The target is a BTB domain-containing protein from the nematode Panagrolaimus, and the sequence used here may be just one domain of it. The binding site lies near the C-terminal end of that sequence, across short helices and their adjoining loops, and mixes hydrophobic side chains with polar groups.

Target sequence: MILAARSSVFLTMFKSEVKEDKIEITDFPYEVVKVGIMRCYGINEPYNLTMENNMLLLQFFEKYNMQMFKNELEIYLIGQISVLNVCDIVNTSLKAKSPKLKHYCAEYLLNCMRNSTPVPNYVSLDNDFAIQLLGKSLGARPNT

The starting design is a helical minibinder of 73 residues: SKTKEQLTPEDRAANKARAKELGAAFYRANPEGGDPMIPEPFAESMKLYKLMSKAELAEMLPFLPAVIKEVRQ

Computed backbone of the complex, before any changes:
Amino acid sequence: MILAARSSVFLTMFKSEVKEDKIEITDFPYEVVKVGIMRCYGINEPYNLTMENNMLLLQFFEKYNMQMFKNELEIYLIGQISVLNVCDIVNTSLKAKSPKLKHYCAEYLLNCMRNSTPVPNYVSLDNDFAIQLLGKSLGARPNT
Amino acid sequence: SKTKEQLTPEDRAANKARAKELGAAFYRANPEGGDPMIPEPFAESMKLYKLMSKAELAEMLPFLPAVIKEVRQ
């Protein structure tokens, strides 16, 4: 019931007259699903999952149309951006359809480029993003 | 003009050198940068980037900051 109020996908599942009255979510790790569902019941755990699982949790919130929790996790992930994880967070932002997170990662990377800060994992970047980042570095505004 | 699949190692080296030359020339002429009006030099750079592998793009990403840093000193 509370799942249906917090997610249109779960609302659709509860309206189904199908079979066992069970909901199975098999495309995400158990720890990600557990945290996602606990948020629907108002149980606010700290984001103490691994960075990999937090990235999967963002995709979970997108898939199940849990926009308020997606927004909260975006804010947390923006605060976690570092030279070691920024390229992975970019790739996650594309999969989770998060223009906000993508924007913050792009600005972070442009700042690294301007300051000659090493980023060890550029090779992992999505190619189209890397091409756009190179283009933006040529067009960077002088007084921002 | 060759497709991405037709590029030899020599073609790839020439494309990379050209992209570096265009980027360096752009920043030396425009030390403060800016949003490029789509002039021919910028459009050529984008065409070259689209022909690059992941490894070549990863090499280009630190190159432009080095030029920017030199120009702004």

All structures and binding outcomes here are computed, and none is measured. Each variant is made from the working design, the best so far, and compared with it. Substitutions are always in the binder, and residues numbered above 100 always belong to the target.

## Variant 1: L57F+K69F

Both positions lie in the binder's third helix, where L57 rests against target N127 and I131 and K69 only grazes S116. The predicted verdict on L57F+K69F is that binding worsens. The variant finds no reliable placement on the target, so its contacts cannot be read. An aromatic ring may fit poorly where leucine sat, but the two substitutions cannot be judged separately.

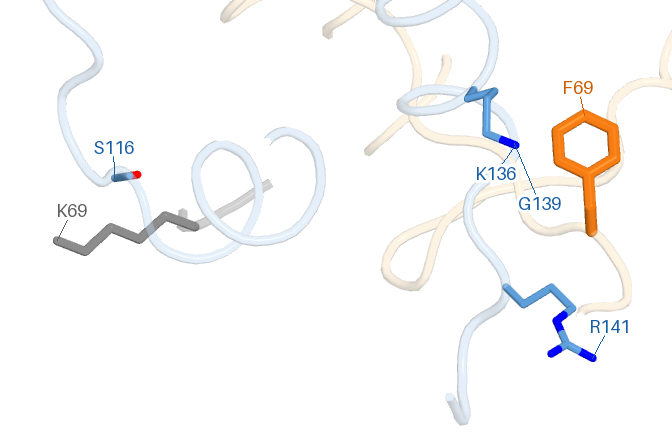
K69F, overlaid on the earlier pose near target S116 and K136, with the old side chain gray, the new one orange and target residues blue. Each close-up shows one of several predicted models, with close polar atoms joined by dashes; only those that persist from model to model count as bonds in the text.

## Variant 2: P65W

P65, also in the third helix, touches target M113. The prediction flags P65W for a possible loss of affinity. No dependable bound arrangement emerges. Tryptophan offers far more hydrophobic surface than proline, but that is useful only where there is room, and there may be little here.

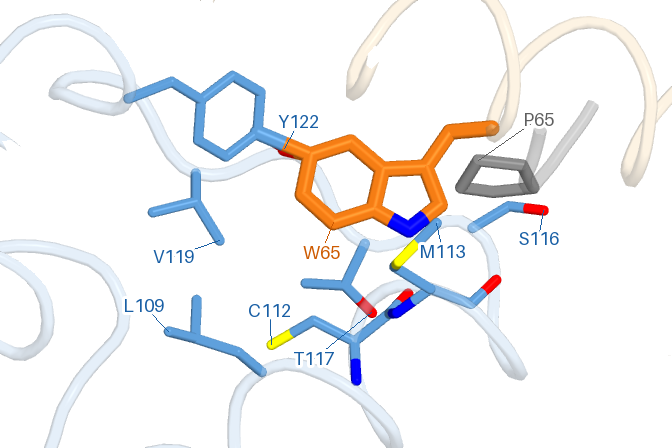
P65W among target residues including M113, S116 and Y122.

## Variant 3: L61A

L61 sits in the third helix, nestled among target M113, Y122, L133 and L134. Predicted affinity following L61A turns out lower, and the binder's position becomes uncertain. Cutting leucine back to a methyl group probably leaves this hydrophobic cluster unfilled.

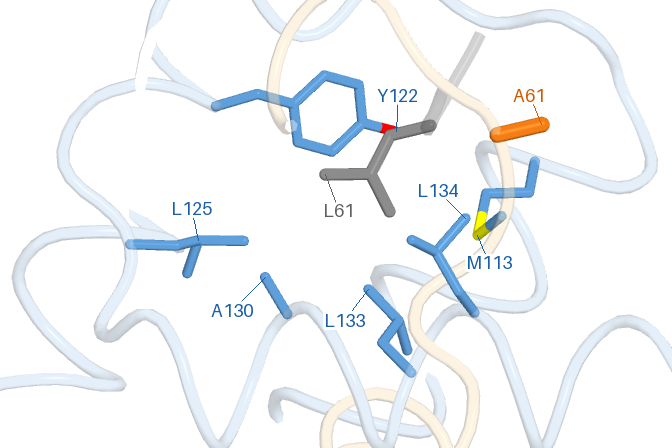
L61A on the earlier pose, with target M113, Y122, L133 and L134.

## Variant 4: Y27N+G34H

Y27, in the first helix, hydrogen-bonds to the backbone of target S137, while loop residue G34 has no lasting target contact. With Y27N+G34H, the binder is predicted to be looser than the working design. The complex is too uncertain to inspect. Asparagine may be too short to make tyrosine's bond, or histidine may disturb the loop, and this pair cannot distinguish the two.

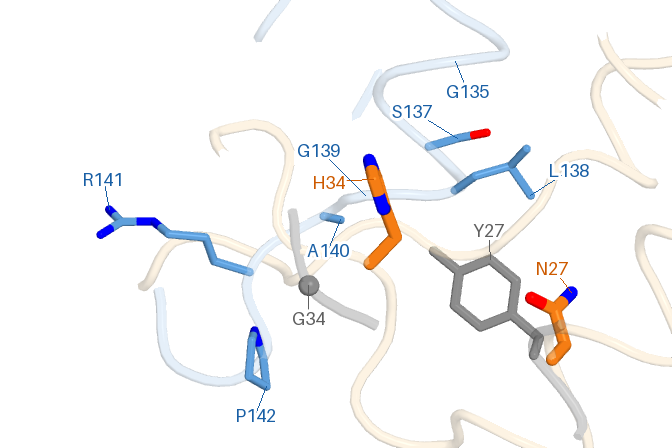
G34H and Y27N on the earlier pose, near target S137, L138 and G139.

## Variant 5: P65I

The proline beside target M113 now becomes isoleucine. P65I is predicted to weaken binding to the target, with no trustworthy pose. Isoleucine is smaller than tryptophan but branches close to the backbone, so both results are consistent with a cramped position.

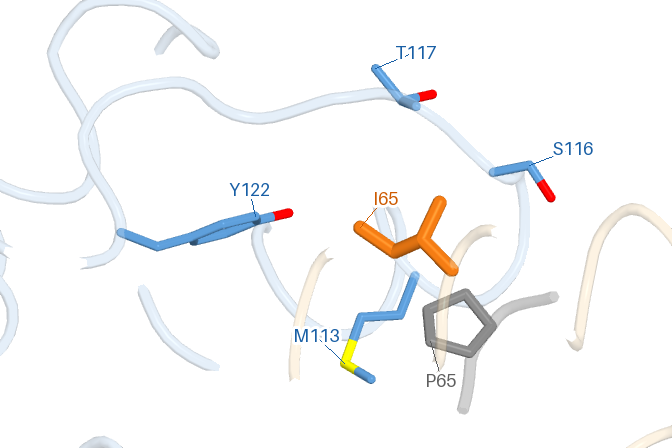
P65I with target M113, S116, T117 and Y122.

## Variant 6: Y49M

Y49, in the second helix, lies against target I131 and L134. The computed verdict on Y49M is worse binding, and the binder's placement is unresolved. Methionine keeps the hydrophobic character but gives up a broad, rigid ring, which probably covers these aliphatic side chains better than a flexible chain can.

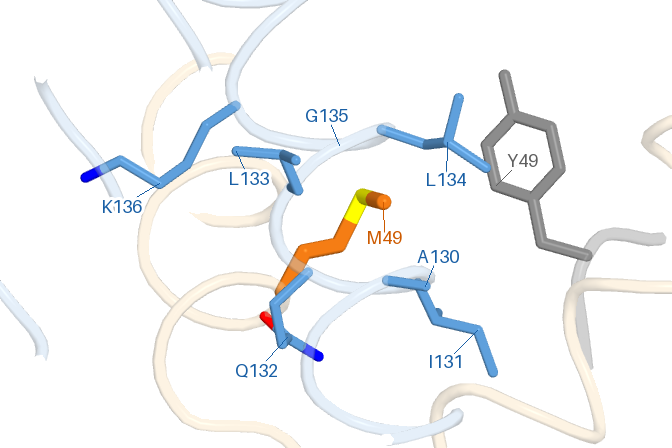
Y49M on the earlier pose, near target I131, L134 and G135.

## Variant 7: K50Q

The neighbouring K50 also leans on target I131. K50Q is flagged for a possible drop in predicted affinity and yields no convincing complex. Lysine has a long hydrocarbon stem that can shield a hydrophobic residue while its charge stays in water. Glutamine's shorter stem may do this less well, although the lost charge could also matter.

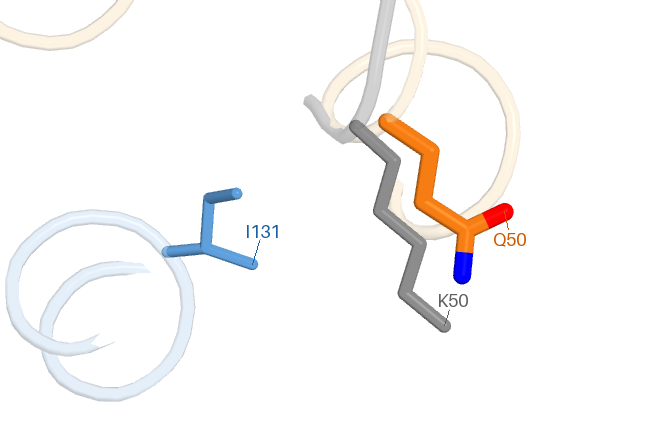
K50Q on the earlier pose, beside target I131.

## Variant 8: A58L

A58, in the third helix, meets target Y122 and V123. Following A58L, modelled affinity turns out lower, and no pose can be relied on. An alanine at an interface often marks a place where the two chains come close, and leucine may push them apart.

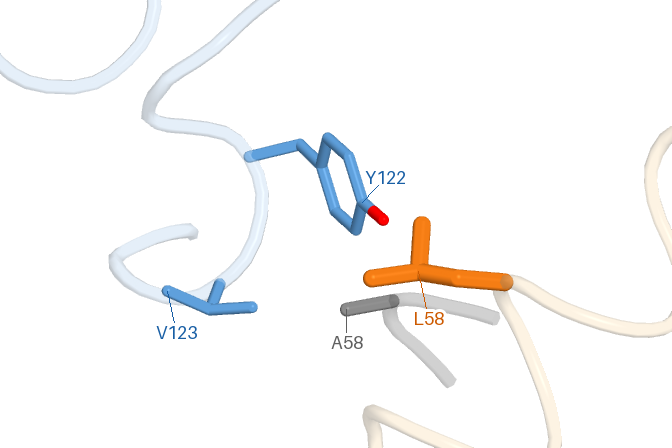
A58L beside target Y122 and V123.

## Variant 9: Y27E

Here Y27, the hydrogen-bond partner of the target's S137 backbone, changes alone. The prediction is that Y27E likely binds more loosely than the working design. Its bound position is unclear. Like asparagine, glutamate lacks the ring and reach of tyrosine, and when charged it cannot donate a hydrogen bond as the hydroxyl can.

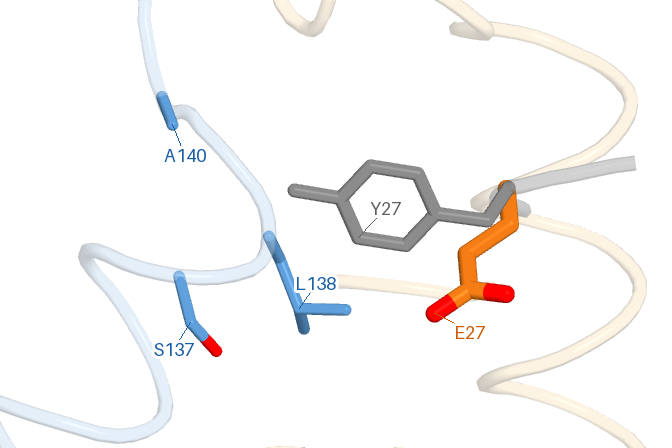
Y27E on the earlier pose, with target S137, L138 and A140.

## Variant 10: Y27Q+P65W

This variant replaces both Y27, bonded to target S137, and P65, in contact with M113. Y27Q+P65W weakens predicted binding and gives no well-defined complex. P65W is already unfavorable alone, so we learn little about glutamine at 27, except that it does not rescue the tryptophan.

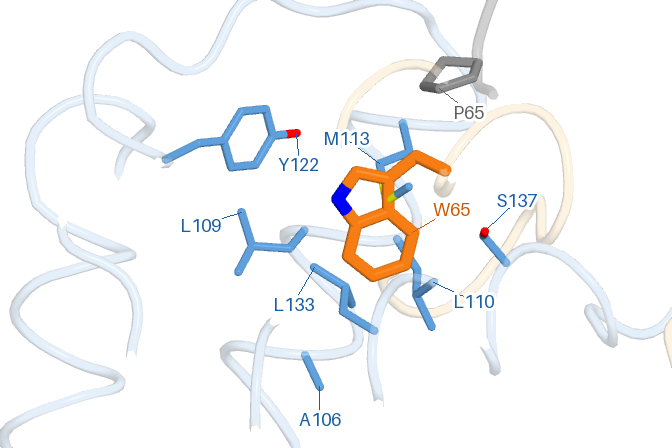
P65W from this variant, on the earlier pose near target M113, Y122 and L133.

## Variant 11: G33D

G33 lies in the loop after the first helix and makes no persistent contact with the target. The predicted verdict on G33D is that binding worsens, with the pose left in doubt. Contacts do not explain this. Glycine allows backbone angles that other residues disfavor, and the loop may need that freedom here.

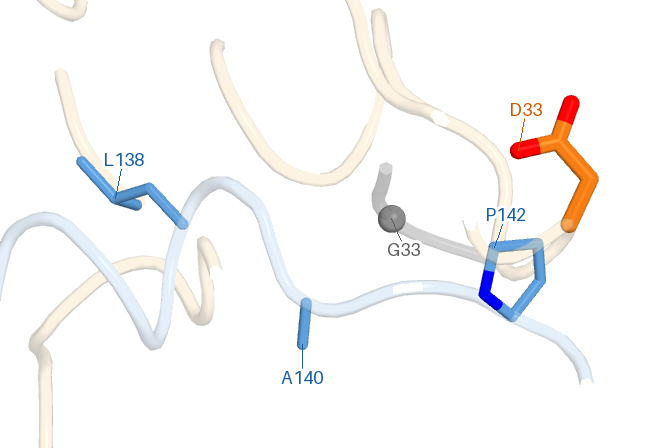
G33D on the earlier pose, with target L138, A140 and P142.

## Variant 12: S53D+P65A

S53, in the loop just before the third helix, has no regular target contact, and P65 touches M113. The prediction flags S53D+P65A for a possible large gain in affinity. D53 brushes target N127, and A65 keeps the contact with M113. Elsewhere, binder M37 now meets L138 and binder L64 meets M113.

Alanine is small and restores the backbone NH that proline lacks, which may let the helix settle against the target without the bulk of tryptophan or isoleucine. Aspartate may stabilize the start of that same helix. Neither substitution is tested alone, so the credit belongs to the pair. Both are carried into the working design.

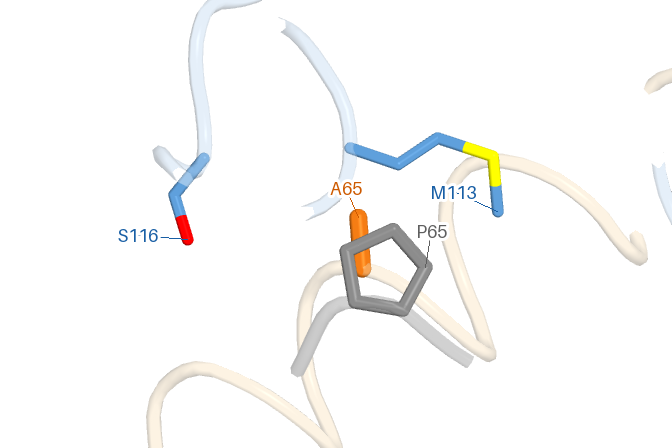
P65A with target M113 and S116.

## Variant 13: M46I

M46, in the second helix, presses against target I131. Predicted affinity following M46I turns out far lower. I46 only skims I131 and G135, and other contacts disappear: binder M37 with L138, F42 with G135, and L64 with M113. The shorter, branched isoleucine probably cannot follow the surface as methionine does, and the scattered losses suggest that the whole binder sits less snugly.

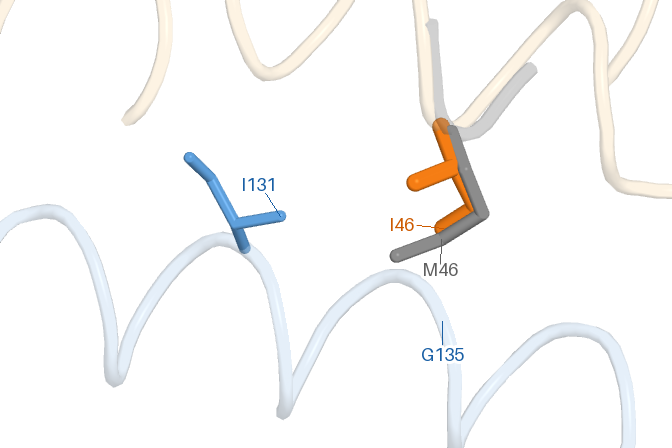
M46I beside target I131 and G135.

## Variant 14: E32G

E32 belongs to the loop after the first helix and has no sustained contact with the target. With E32G, the binder is predicted to be tighter than the working design. G32 makes no sustained contact either, so the interface offers no direct explanation. Added loop flexibility or the removal of a negative charge might help. E32G is carried forward.

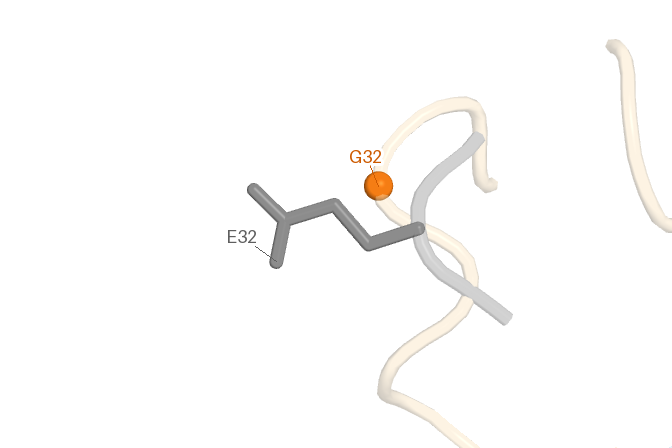
E32G, with no target residue close enough to be drawn.

## Variant 15: K54E

K54, early in the third helix, touches target V123 and hydrogen-bonds to N127 and the backbone of L125. K54E is predicted to weaken binding greatly, and the binder loses its well-defined placement. Glutamate cannot donate hydrogen bonds as lysine does, and it may bring negative charge uncomfortably near target D126.

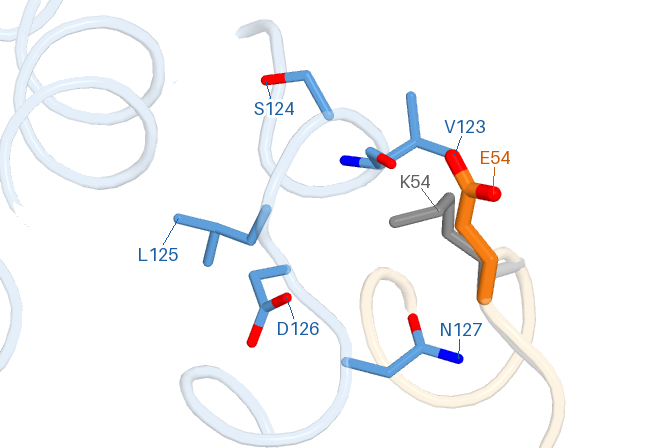
K54E on the earlier pose, with target V123, L125, D126 and N127.

## Variant 16: K54H

The same lysine, with its bonds to target L125 and N127, now becomes histidine. The computed verdict on K54H is much worse binding, again without a credible pose. Histidine is mostly neutral, so charge repulsion cannot account for both results. More likely the site needs lysine's long reach and positively charged donor group.

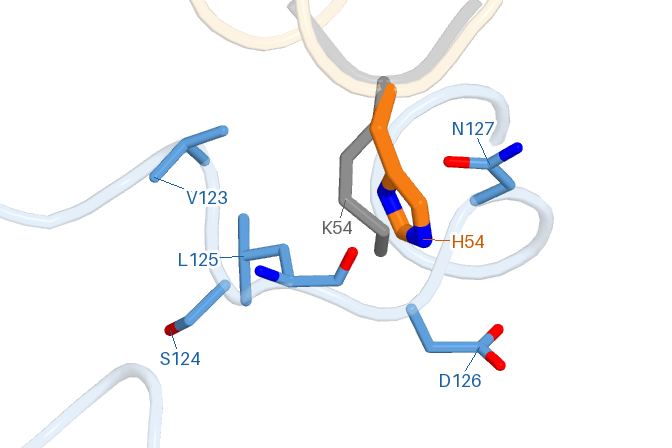
K54H with target V123, L125, D126 and N127.

## Variant 17: P36N

In the working design, loop residue P36 lies against target G139. P36N is flagged for a possible large loss of predicted affinity. N36 makes only glancing contact with L138 and G139. Proline's nonpolar ring can sit close to a glycine while holding its own backbone rigid, and asparagine probably sacrifices both advantages.

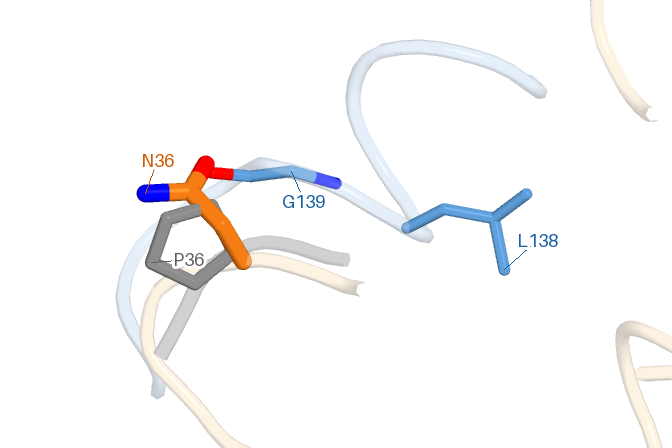
P36N beside target L138 and G139.

## Variant 18: P62E

P62, in the third helix, contacts target Y122. Modelled affinity following P62E turns out higher. E62 still lies against Y122, and binder L64 gains a contact with L134. Meanwhile, K54 loses its contact with V123, and the A65 backbone loses a hydrogen bond to S116.

Glutamate forms no new hydrogen bond to the target in this model, so the benefit may come from removing a proline and letting the helix adjust. P62E joins the working design.

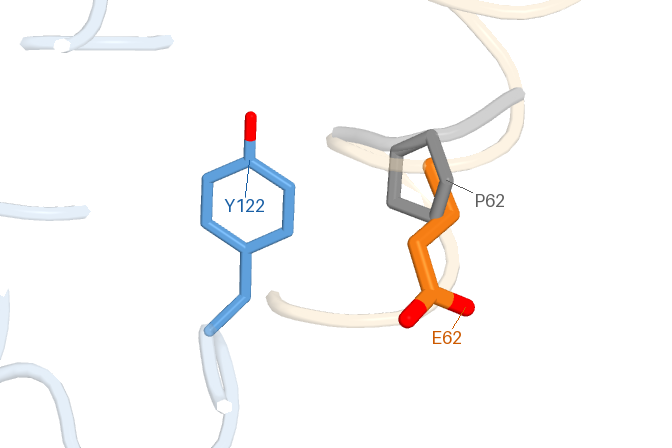
P62E beside target Y122.

## Variant 19: L57M

L57 now sits against target N127, A130 and I131. With L57M, the binder is predicted to be far looser than the working design, and its position cannot be established. Methionine is similar in size and also hydrophobic, so leucine's compact, branched shape seems to matter. That reading also fits the earlier L57F+K69F result, although that variant does not isolate the position.

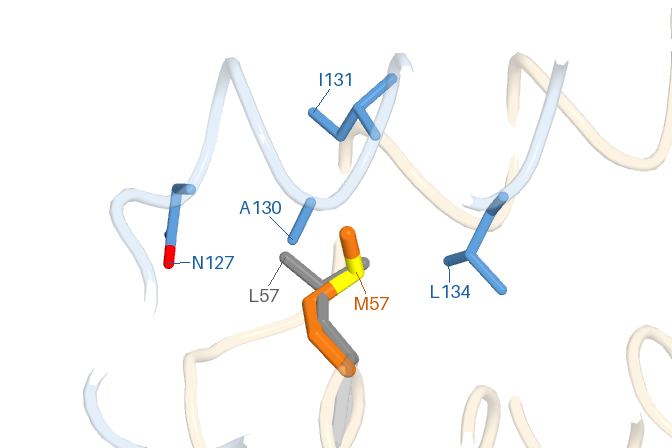
L57M with target N127, A130, I131 and L134.

## The resulting design

The best design overall carries E32G+S53D+P62E+P65A. It is predicted to bind far better than the start, and its interface is modelled with confidence.

Final sequence: SKTKEQLTPEDRAANKARAKELGAAFYRANPGGGDPMIPEPFAESMKLYKLMDKAELAEMLEFLAAVIKEVRQ

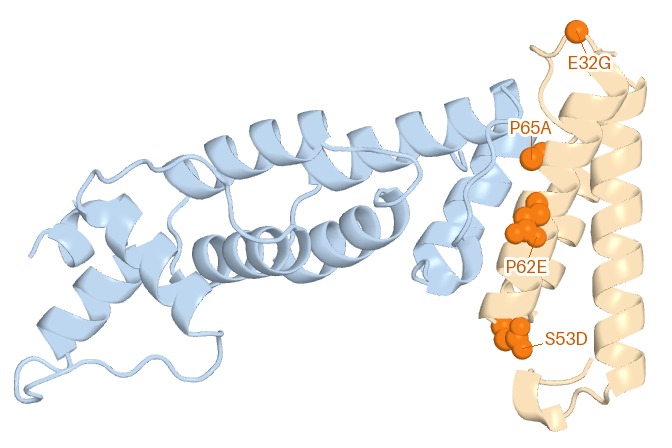
The whole final complex, with the target pale blue, the binder pale orange and the side chains that differ from the start as orange spheres.

## What this target wants

The predictions favor closely fitted hydrophobic side chains over target M113, Y122, I131, L133 and L134. In the binder's third helix, that means leucine at 57 and 61 and a small residue at 58, with M60 and L64 also contacting the surface. In the second helix, it means flexible methionine at 46, an aromatic ring at 49 and lysine's long stem at 50. Binder F26, M37 and F42 gather around target L138, though these positions are untested.

Around this core, the predictions favor lysine at 54, bonding to target N127 and the L125 backbone, and tyrosine at 27, reaching the S137 backbone. The final model also has hydrogen bonds between the backbones of binder M37 and target L138, and from binder R72 to the R114 backbone.

Backbone preferences appear to depend on location. The loop after the first helix does best with glycine at 32 and 33 and proline at 36. The third helix does better with glutamate replacing proline at 62, and with alanine replacing proline at 65 when paired with aspartate at 53.

The changes to avoid, by these predictions, are added bulk at 58 or 65, shrinking L61, and replacing K54 or Y27 with shorter polar residues. Even conservative hydrophobic swaps at 46 and 57 are predicted to be very costly, which suggests that this surface selects for side-chain shape as well as hydrophobicity.